Nanobody substitutions against a Nudix hydrolase domain-containing protein

The target is a Nudix hydrolase domain-containing protein from the Terrabacteria group: MGRKDYYHEPDAPKPNSIIPAASAVVLNHDGKILLHKRKDNALWSLPGGAMELGESIEKTIIREVKEETGLDVMVEKLIGIYTDPGHLIAYDDGEIRQQFSICFECKVTGGELSVSDESHQVGFFGVEEIEQLDMHPAQRIRINDYLKQQDRAFIR

The starting nanobody, numbered sequentially along the chain like the target, is: QVQLVESGGGLVQAGGSLRLSCAASGRTDSIYLMGWFRQAPGKEREFVAAIFSRSGNTYYADSVKGRFTISRDNAKNTVYLQMNSLKPEDTAVYYCAAFVDDDDDDSDSFKWYWGQGTQVTVSS

Predicted complex (target, then binder):
């Protein structure tokens, strides 16, 4: 297995890495949410990924959505900042990454939906459809935070 | 709160079969998924199998695919792990786990609940 998630587990290894990342709740004109089914774990996830040197976090999410799904988006607002130290990802190369994710609400502005090399499927889902999807809890929490529609961003 | 009680562990010969059970009680309507982890002496706990409450979809660690089957009895809030073709390296304490939508503390997040574990020993 190329990675292992630890979520509030008592025997989790110590982190040795923090990398800023972004994720997005991307909405179409019907208010449905963009998700992709990852090949590495077969779970549905928000699009997103790690910040690269030389880009802002806004550029990061726009780039990641384009790469993973083919869509052009604009950032509407900040949903929240997710830095739960109980959520770690261990990789085969010895990296143990503590989560630092910034989640945005985004609106589709163009492009054509396509399935990337890293996904089995991609699509837009309504709230009731999403309840039936298999997702990592961290992804579920971000969607739930979006659905609360509060004015102030979540600090998690 | 969710309480988990495992049963069905024991000693079995290599190549044999064993079925573990885990009964859940308490606020079981908040369970997102249930599953099994195992821990051999001196090793980290490792994932074995899981079943999602809503979809019923099952997921397995590579080391057990094709040999172990997780299932659920919805009427009893019980999950089962059917373990076939057992090997000495399957020897471990097996823990039932439930991932629960728990909003009663300073975290608005999901939380693991664990059983006390049941020993499985596979002799060669």

All structures and binding outcomes here are computed predictions, not measurements.

1. The first mutant is Arg54→Asn + Asp108→Pro + Phe110→Tyr. In the starting binder, our initial reference, Arg54 in CDR2 only grazes the target's Glu131 and Gln132. In CDR3, Asp108 forms a salt bridge with target Lys148, and Phe110 rests against Arg140 and Ile141. The mutant is predicted to outperform the reference by far, and replaces it. Asn54 hydrogen-bonds to the backbone of target Glu131, Pro108 contacts Ile141 and Arg156, and Tyr110 lies against Pro137 and Ile141. Binder Asp106 also gains a backbone hydrogen bond to target Arg156. Proline may stiffen the loop while adding nonpolar contact, but no substitution can be credited individually.

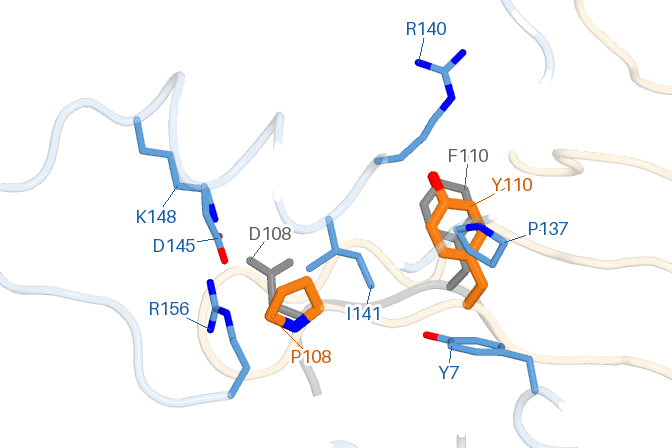
Phe110→Tyr and Asp108→Pro near target Pro137, Ile141, Lys148 and Arg156, with old side chains gray, new ones orange and target residues blue. Throughout, dashed lines are the polar contacts of just the one model drawn; some don't hold up in repeat predictions, and the text doesn't count them.

2. Next is Ser109→Ile + Tyr110→Phe + Trp112→Thr, all in CDR3. Ser109 brushes target Tyr7 and Ile141, Tyr110 contacts Pro137 and Ile141, and Trp112 leans on Glu9 and hydrogen-bonds to the Tyr7 backbone. This mutant behaves in prediction as a severely compromised binder, so the reference stays. No reliable pose emerges. Losing the large tryptophan ring is a plausible cause, though the other substitutions may contribute.

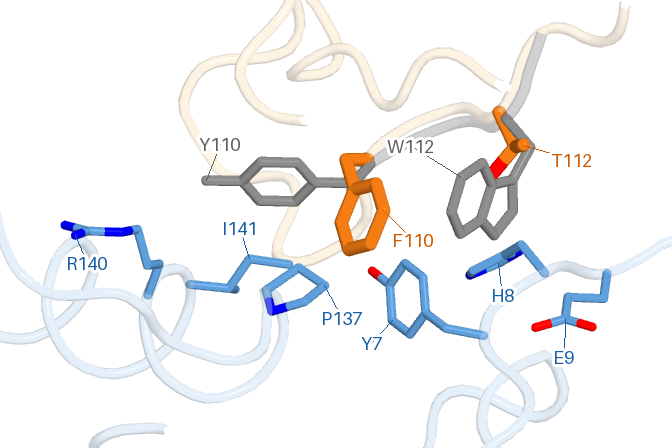
Tyr110→Phe and Trp112→Thr, overlaid on the reference pose, near target Tyr7, Glu9, Pro137 and Ile141.

3. Phe52→Lys changes a CDR2 residue that sits against target Leu43 and Asp134. In terms of predicted binding, it is a large step backward and is dropped. The mutant cannot be placed on the target with confidence. Lysine might in principle pair with Asp134, but a flexible, charged chain probably cannot replace a flat, nonpolar ring beside Leu43.

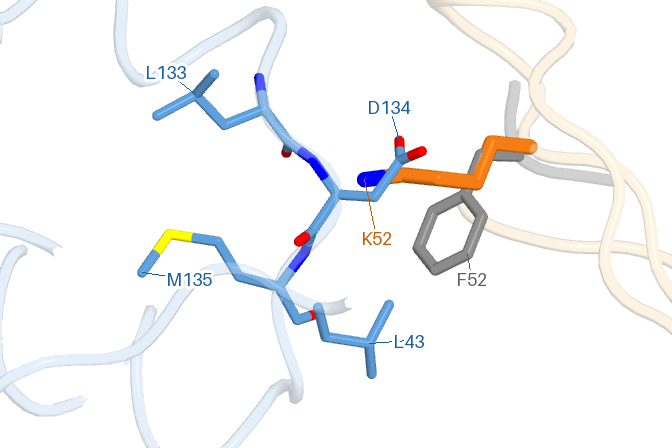
Phe52→Lys, overlaid on the reference pose, near target Leu43 and Asp134.

4. Consider Asn54→Arg + Tyr110→Phe + Trp112→Thr. Asn54 bonds to the backbone of target Glu131, Tyr110 meets Pro137 and Ile141, and Trp112 engages Tyr7 and Glu9. With these substitutions, expected affinity falls sharply, and the reference is retained. The pose is uncertain. Arg54 and Phe110 both occur in the starting binder, which casts suspicion on Thr112, shared with mutant 2, without isolating its effect.

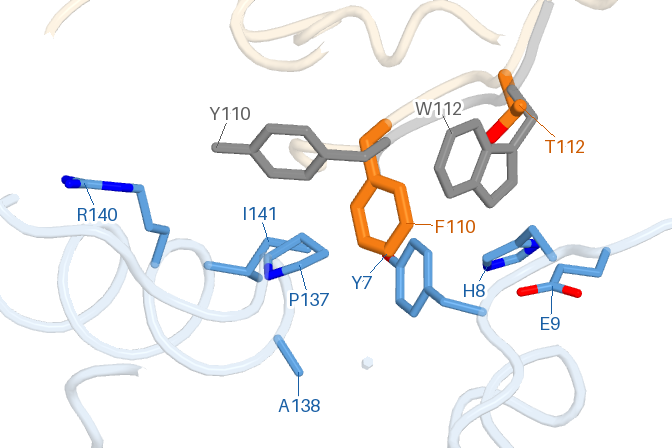
Tyr110→Phe and Trp112→Thr, overlaid on the reference pose, beside target Tyr7, Glu9, Pro137 and Ile141.

5. Now take Tyr59→Leu + Ser109→Asp + Tyr110→Phe. Tyr59 in CDR2 lies against target Ala42, Leu43 and Asp134, and hydrogen-bonds to that aspartate. Ser109 lightly touches Tyr7 and Ile141, while Tyr110 contacts Pro137 and Ile141. The mutant greatly reduces modelled binding and is set aside. It has no dependable pose. Leucine cannot supply the tyrosine's hydrogen bond, and Asp109 may bring a charge too close to nonpolar surface; either could matter.

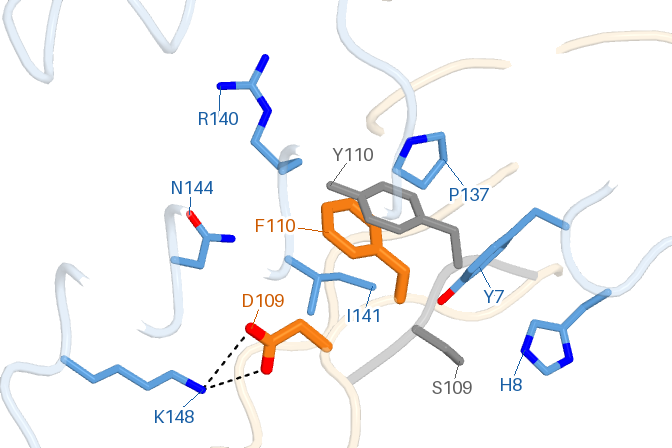
Tyr110→Phe and Ser109→Asp near target Tyr7, Pro137 and Ile141.

6. Phe99→Leu alters a CDR3 residue in contact with target Tyr7 and Pro137. The prediction signals a large affinity gain, and this mutant becomes the reference. Leu99 keeps the same partners, while binder Tyr110 now also packs against target Tyr7 and Arg140. The smaller side chain probably preserves the hydrophobic contact while leaving Tyr110 room to settle. A substitution can thus matter through its neighbours.

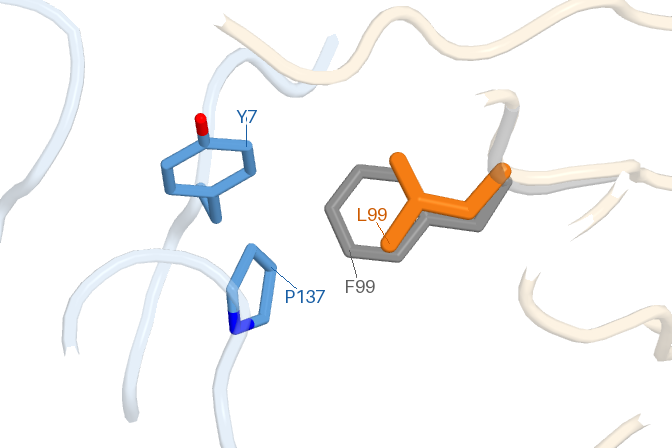
Phe99→Leu beside target Tyr7 and Pro137.

7. The next mutant is Tyr32→Leu + Phe52→Tyr + Asp105→Glu. Tyr32 in CDR1 hydrogen-bonds to the target's Met135 backbone and to Arg140, against which it also rests. Phe52 contacts Leu43 and Asp134. Asp105 in CDR3 touches Lys148 and makes backbone hydrogen bonds with it and Arg156. The mutant is predicted to underperform the reference badly and is not kept. It adopts a different pose, with Leu32 against target Lys148, Tyr52 against Leu147 and Gln149, and Glu105 without a steady partner. Losing Tyr32's hydrogen bonds may help unseat the original arrangement.

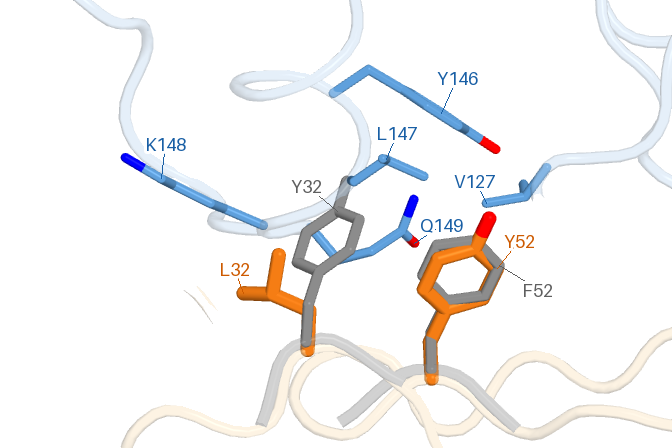
Phe52→Tyr and Tyr32→Leu near target Leu147, Lys148 and Gln149, with the reference binder overlaid on the mutant's pose.

8. Tyr32→Pro replaces just the tyrosine that engages target Met135 and Arg140. The mutant is modelled as a much poorer binder, leaving the reference unchanged. No convincing pose is found. Proline lacks both the hydroxyl and the reach of tyrosine, and it may also distort CDR1.

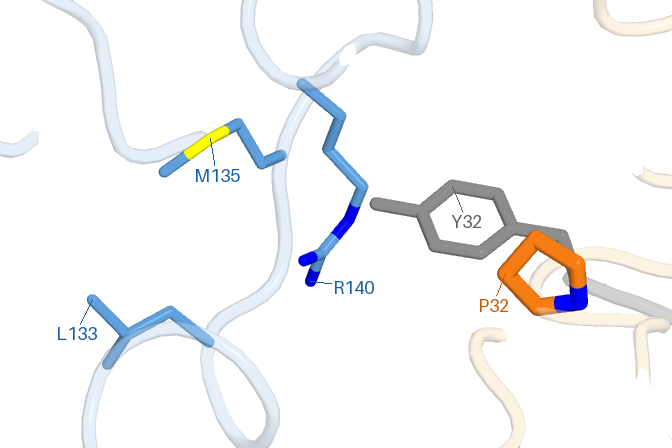
Tyr32→Pro near target Met135 and Arg140.

9. In Tyr32→Leu + Ser55→Pro + Asn57→Glu, the same tyrosine changes along with two CDR2 residues that hydrogen-bond to target Asp134. For predicted binding, this is a major setback, and none of it is carried forward. The binder's placement is unresolved. Proline removes the serine hydroxyl, and glutamate would be expected to repel Asp134. Tyr32's bonds are removed too, so the blame cannot be divided.

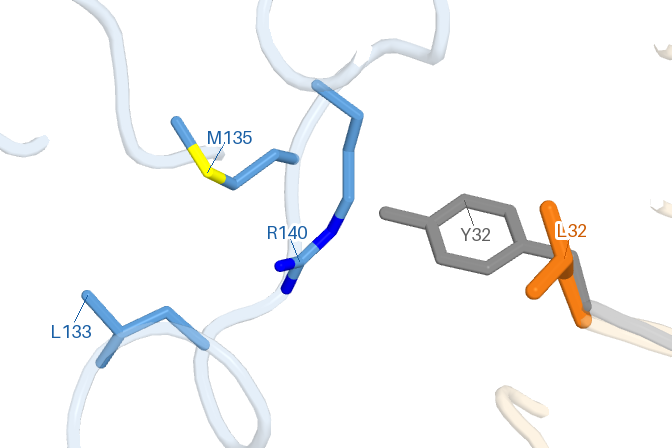
Tyr32→Leu, overlaid on the reference pose, near target Met135 and Arg140.

10. Phe52→Arg returns to the binder's ring beside target Leu43 and Asp134. With arginine here, computed affinity drops steeply, so phenylalanine stays. There is no trustworthy pose. As with lysine, a possible salt bridge to Asp134 apparently does not make up for lost nonpolar packing.

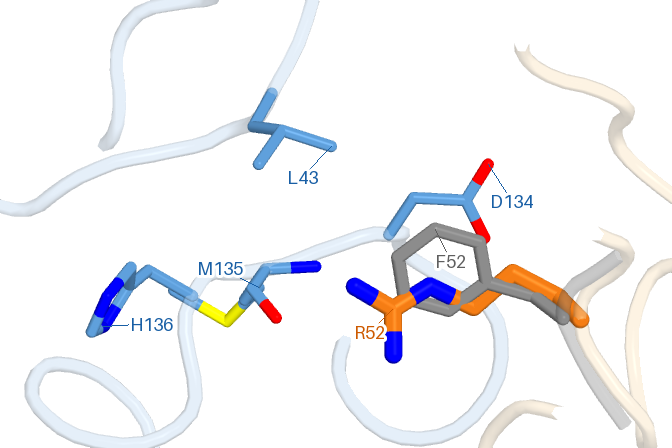
Phe52→Arg, overlaid on the reference pose, near target Leu43 and Asp134.

11. Asp106→Gly removes the side chain of a CDR3 residue that makes a backbone hydrogen bond with target Arg156. It does essentially nothing to predicted binding, and the reference stands. Gly106 keeps the bond, which suggests that the main chain does the work here and the carboxylate is dispensable.

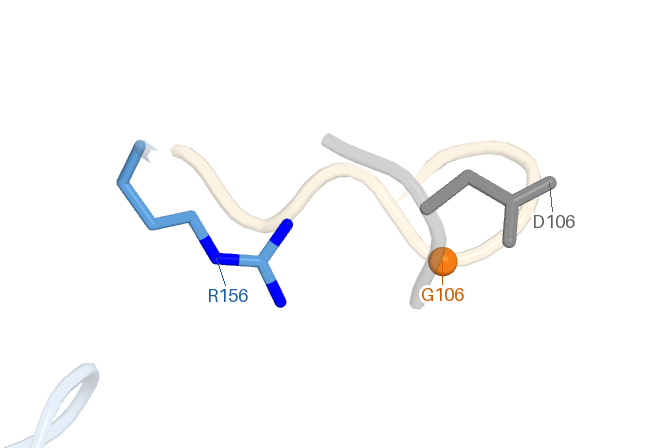
Asp106→Gly beside target Arg156.

12. Phe52→His puts a different ring in place of the one contacting target Leu43 and Asp134. The calculation points to a large affinity loss, and the substitution is discarded. The pose cannot be assigned confidently. Histidine is aromatic, but it is probably too small or too polar for this patch.

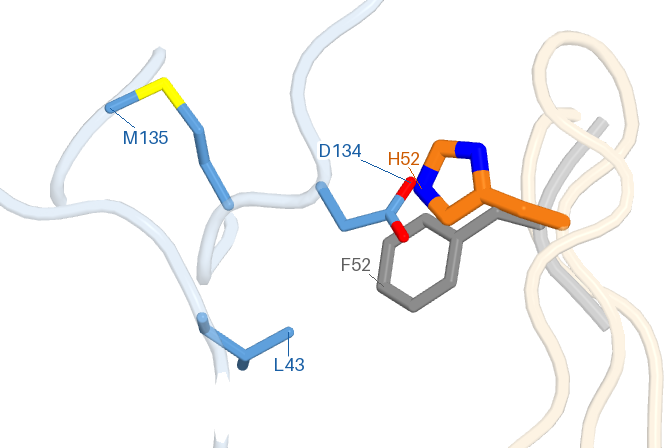
Phe52→His, overlaid on the reference pose, near target Leu43 and Asp134.

13. Phe52→Tyr adds a hydroxyl to that same ring next to target Leu43 and Asp134. The mutant is predicted roughly to match the reference, which is kept. Tyr52 retains both contacts, and elsewhere binder Asp105 gains a salt bridge with target Lys148, without evident benefit. A six-membered aromatic ring seems to be what this position needs. The result also suggests that Tyr52 alone does not explain mutant 7.

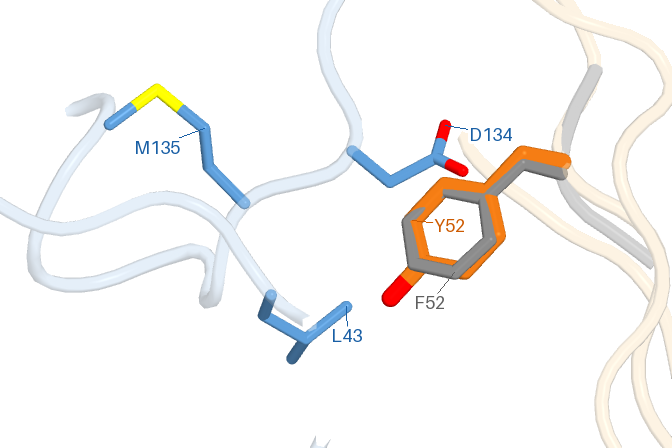
Phe52→Tyr near target Leu43 and Asp134.

14. Take Asn57→Ala + Asp106→Gly + Tyr110→Lys. Asn57 hydrogen-bonds to target Asp134, and Asp106 makes its backbone bond with Arg156. Tyr110 nestles among Tyr7, Pro137, Arg140 and Ile141, with a backbone hydrogen bond to Tyr7. The mutant behaves as a far weaker binder in the prediction and is not adopted. No credible pose results. Since Gly106 is tolerated alone, the likelier causes are the lost Asn57 bond and a positive charge at 110, amid nonpolar groups and close to target Arg140.

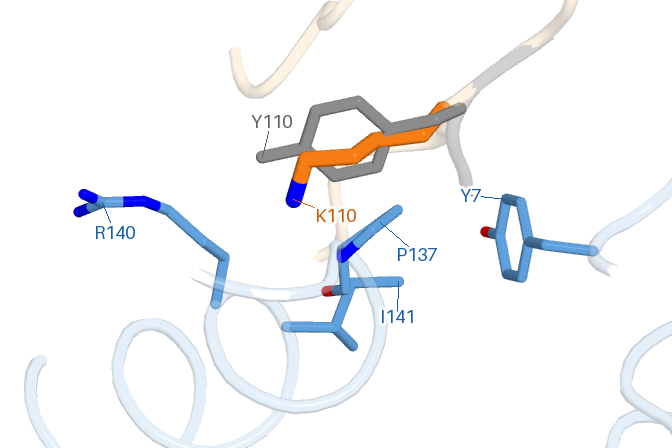
Tyr110→Lys, overlaid on the reference pose, near target Tyr7, Pro137, Arg140 and Ile141.

15. Leu99→Ile swaps the binder residue against target Tyr7 and Pro137 for its isomer. In predicted binding, this is a long step back from the reference, so leucine remains. The mutant has no well-defined pose, leaving no contacts to explain the loss. One possibility is that isoleucine's branch next to the backbone fits poorly, since both leucine and phenylalanine branch farther out.

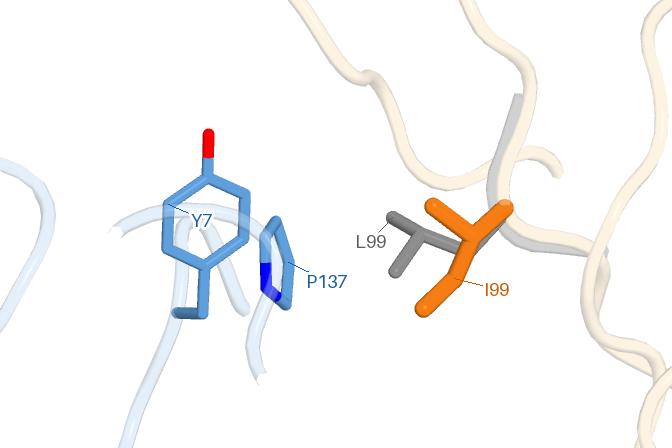
Leu99→Ile, overlaid on the reference pose, near target Tyr7 and Pro137.

The best design overall is mutant 6, carrying Arg54→Asn + Phe99→Leu + Asp108→Pro + Phe110→Tyr. It has a confidently modelled interface and is predicted to bind far better than the starting nanobody. Its sequence is: QVQLVESGGGLVQAGGSLRLSCAASGRTDSIYLMGWFRQAPGKEREFVAAIFSNSGNTYYADSVKGRFTISRDNAKNTVYLQMNSLKPEDTAVYYCAALVDDDDDDSPSYKWYWGQGTQVTVSS

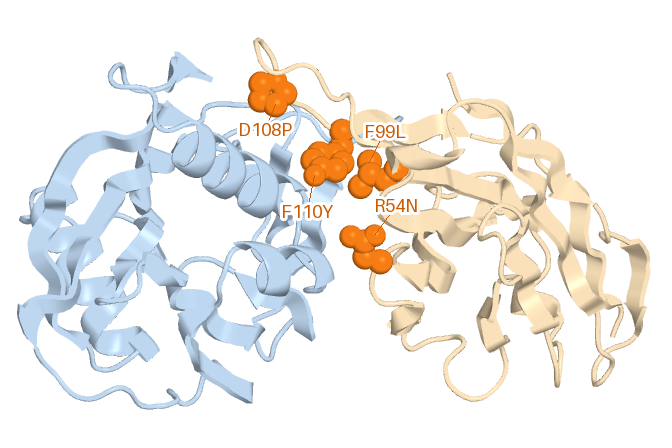
The whole final complex, with the target pale blue, the binder pale orange and side chains that differ from the start as orange spheres.

What does this target want from a binder? Around target Leu43 and Asp134, the predictions favor phenylalanine or tyrosine at binder position 52, and disfavor lysine, arginine and histidine. They also support keeping the hydrogen-bond donors Ser55, Asn57 and Tyr59 facing Asp134, although these change only in combinations. Binder Tyr32 appears to need its ring and hydroxyl to engage target Met135 and Arg140.

Against target Tyr7 and Pro137, the predictions favor leucine at binder position 99, ahead of phenylalanine and far ahead of isoleucine. The favored design also has Tyr110 in this patch, Trp112 along target Tyr7 to Glu9, Pro108 against Ile141 and Arg156, and Asn54 bonded to the Glu131 backbone, though none is tested alone. Binder position 106 tolerates glycine. Framework residues Glu44 and Trp114 contact the target's N-terminal stretch but remain untested.

Overall, the predictions favor closely fitting nonpolar contacts supported by uncharged hydrogen-bond donors. They argue against trading the contacting aromatic rings for charged side chains, or assuming that a similar-looking residue will fit.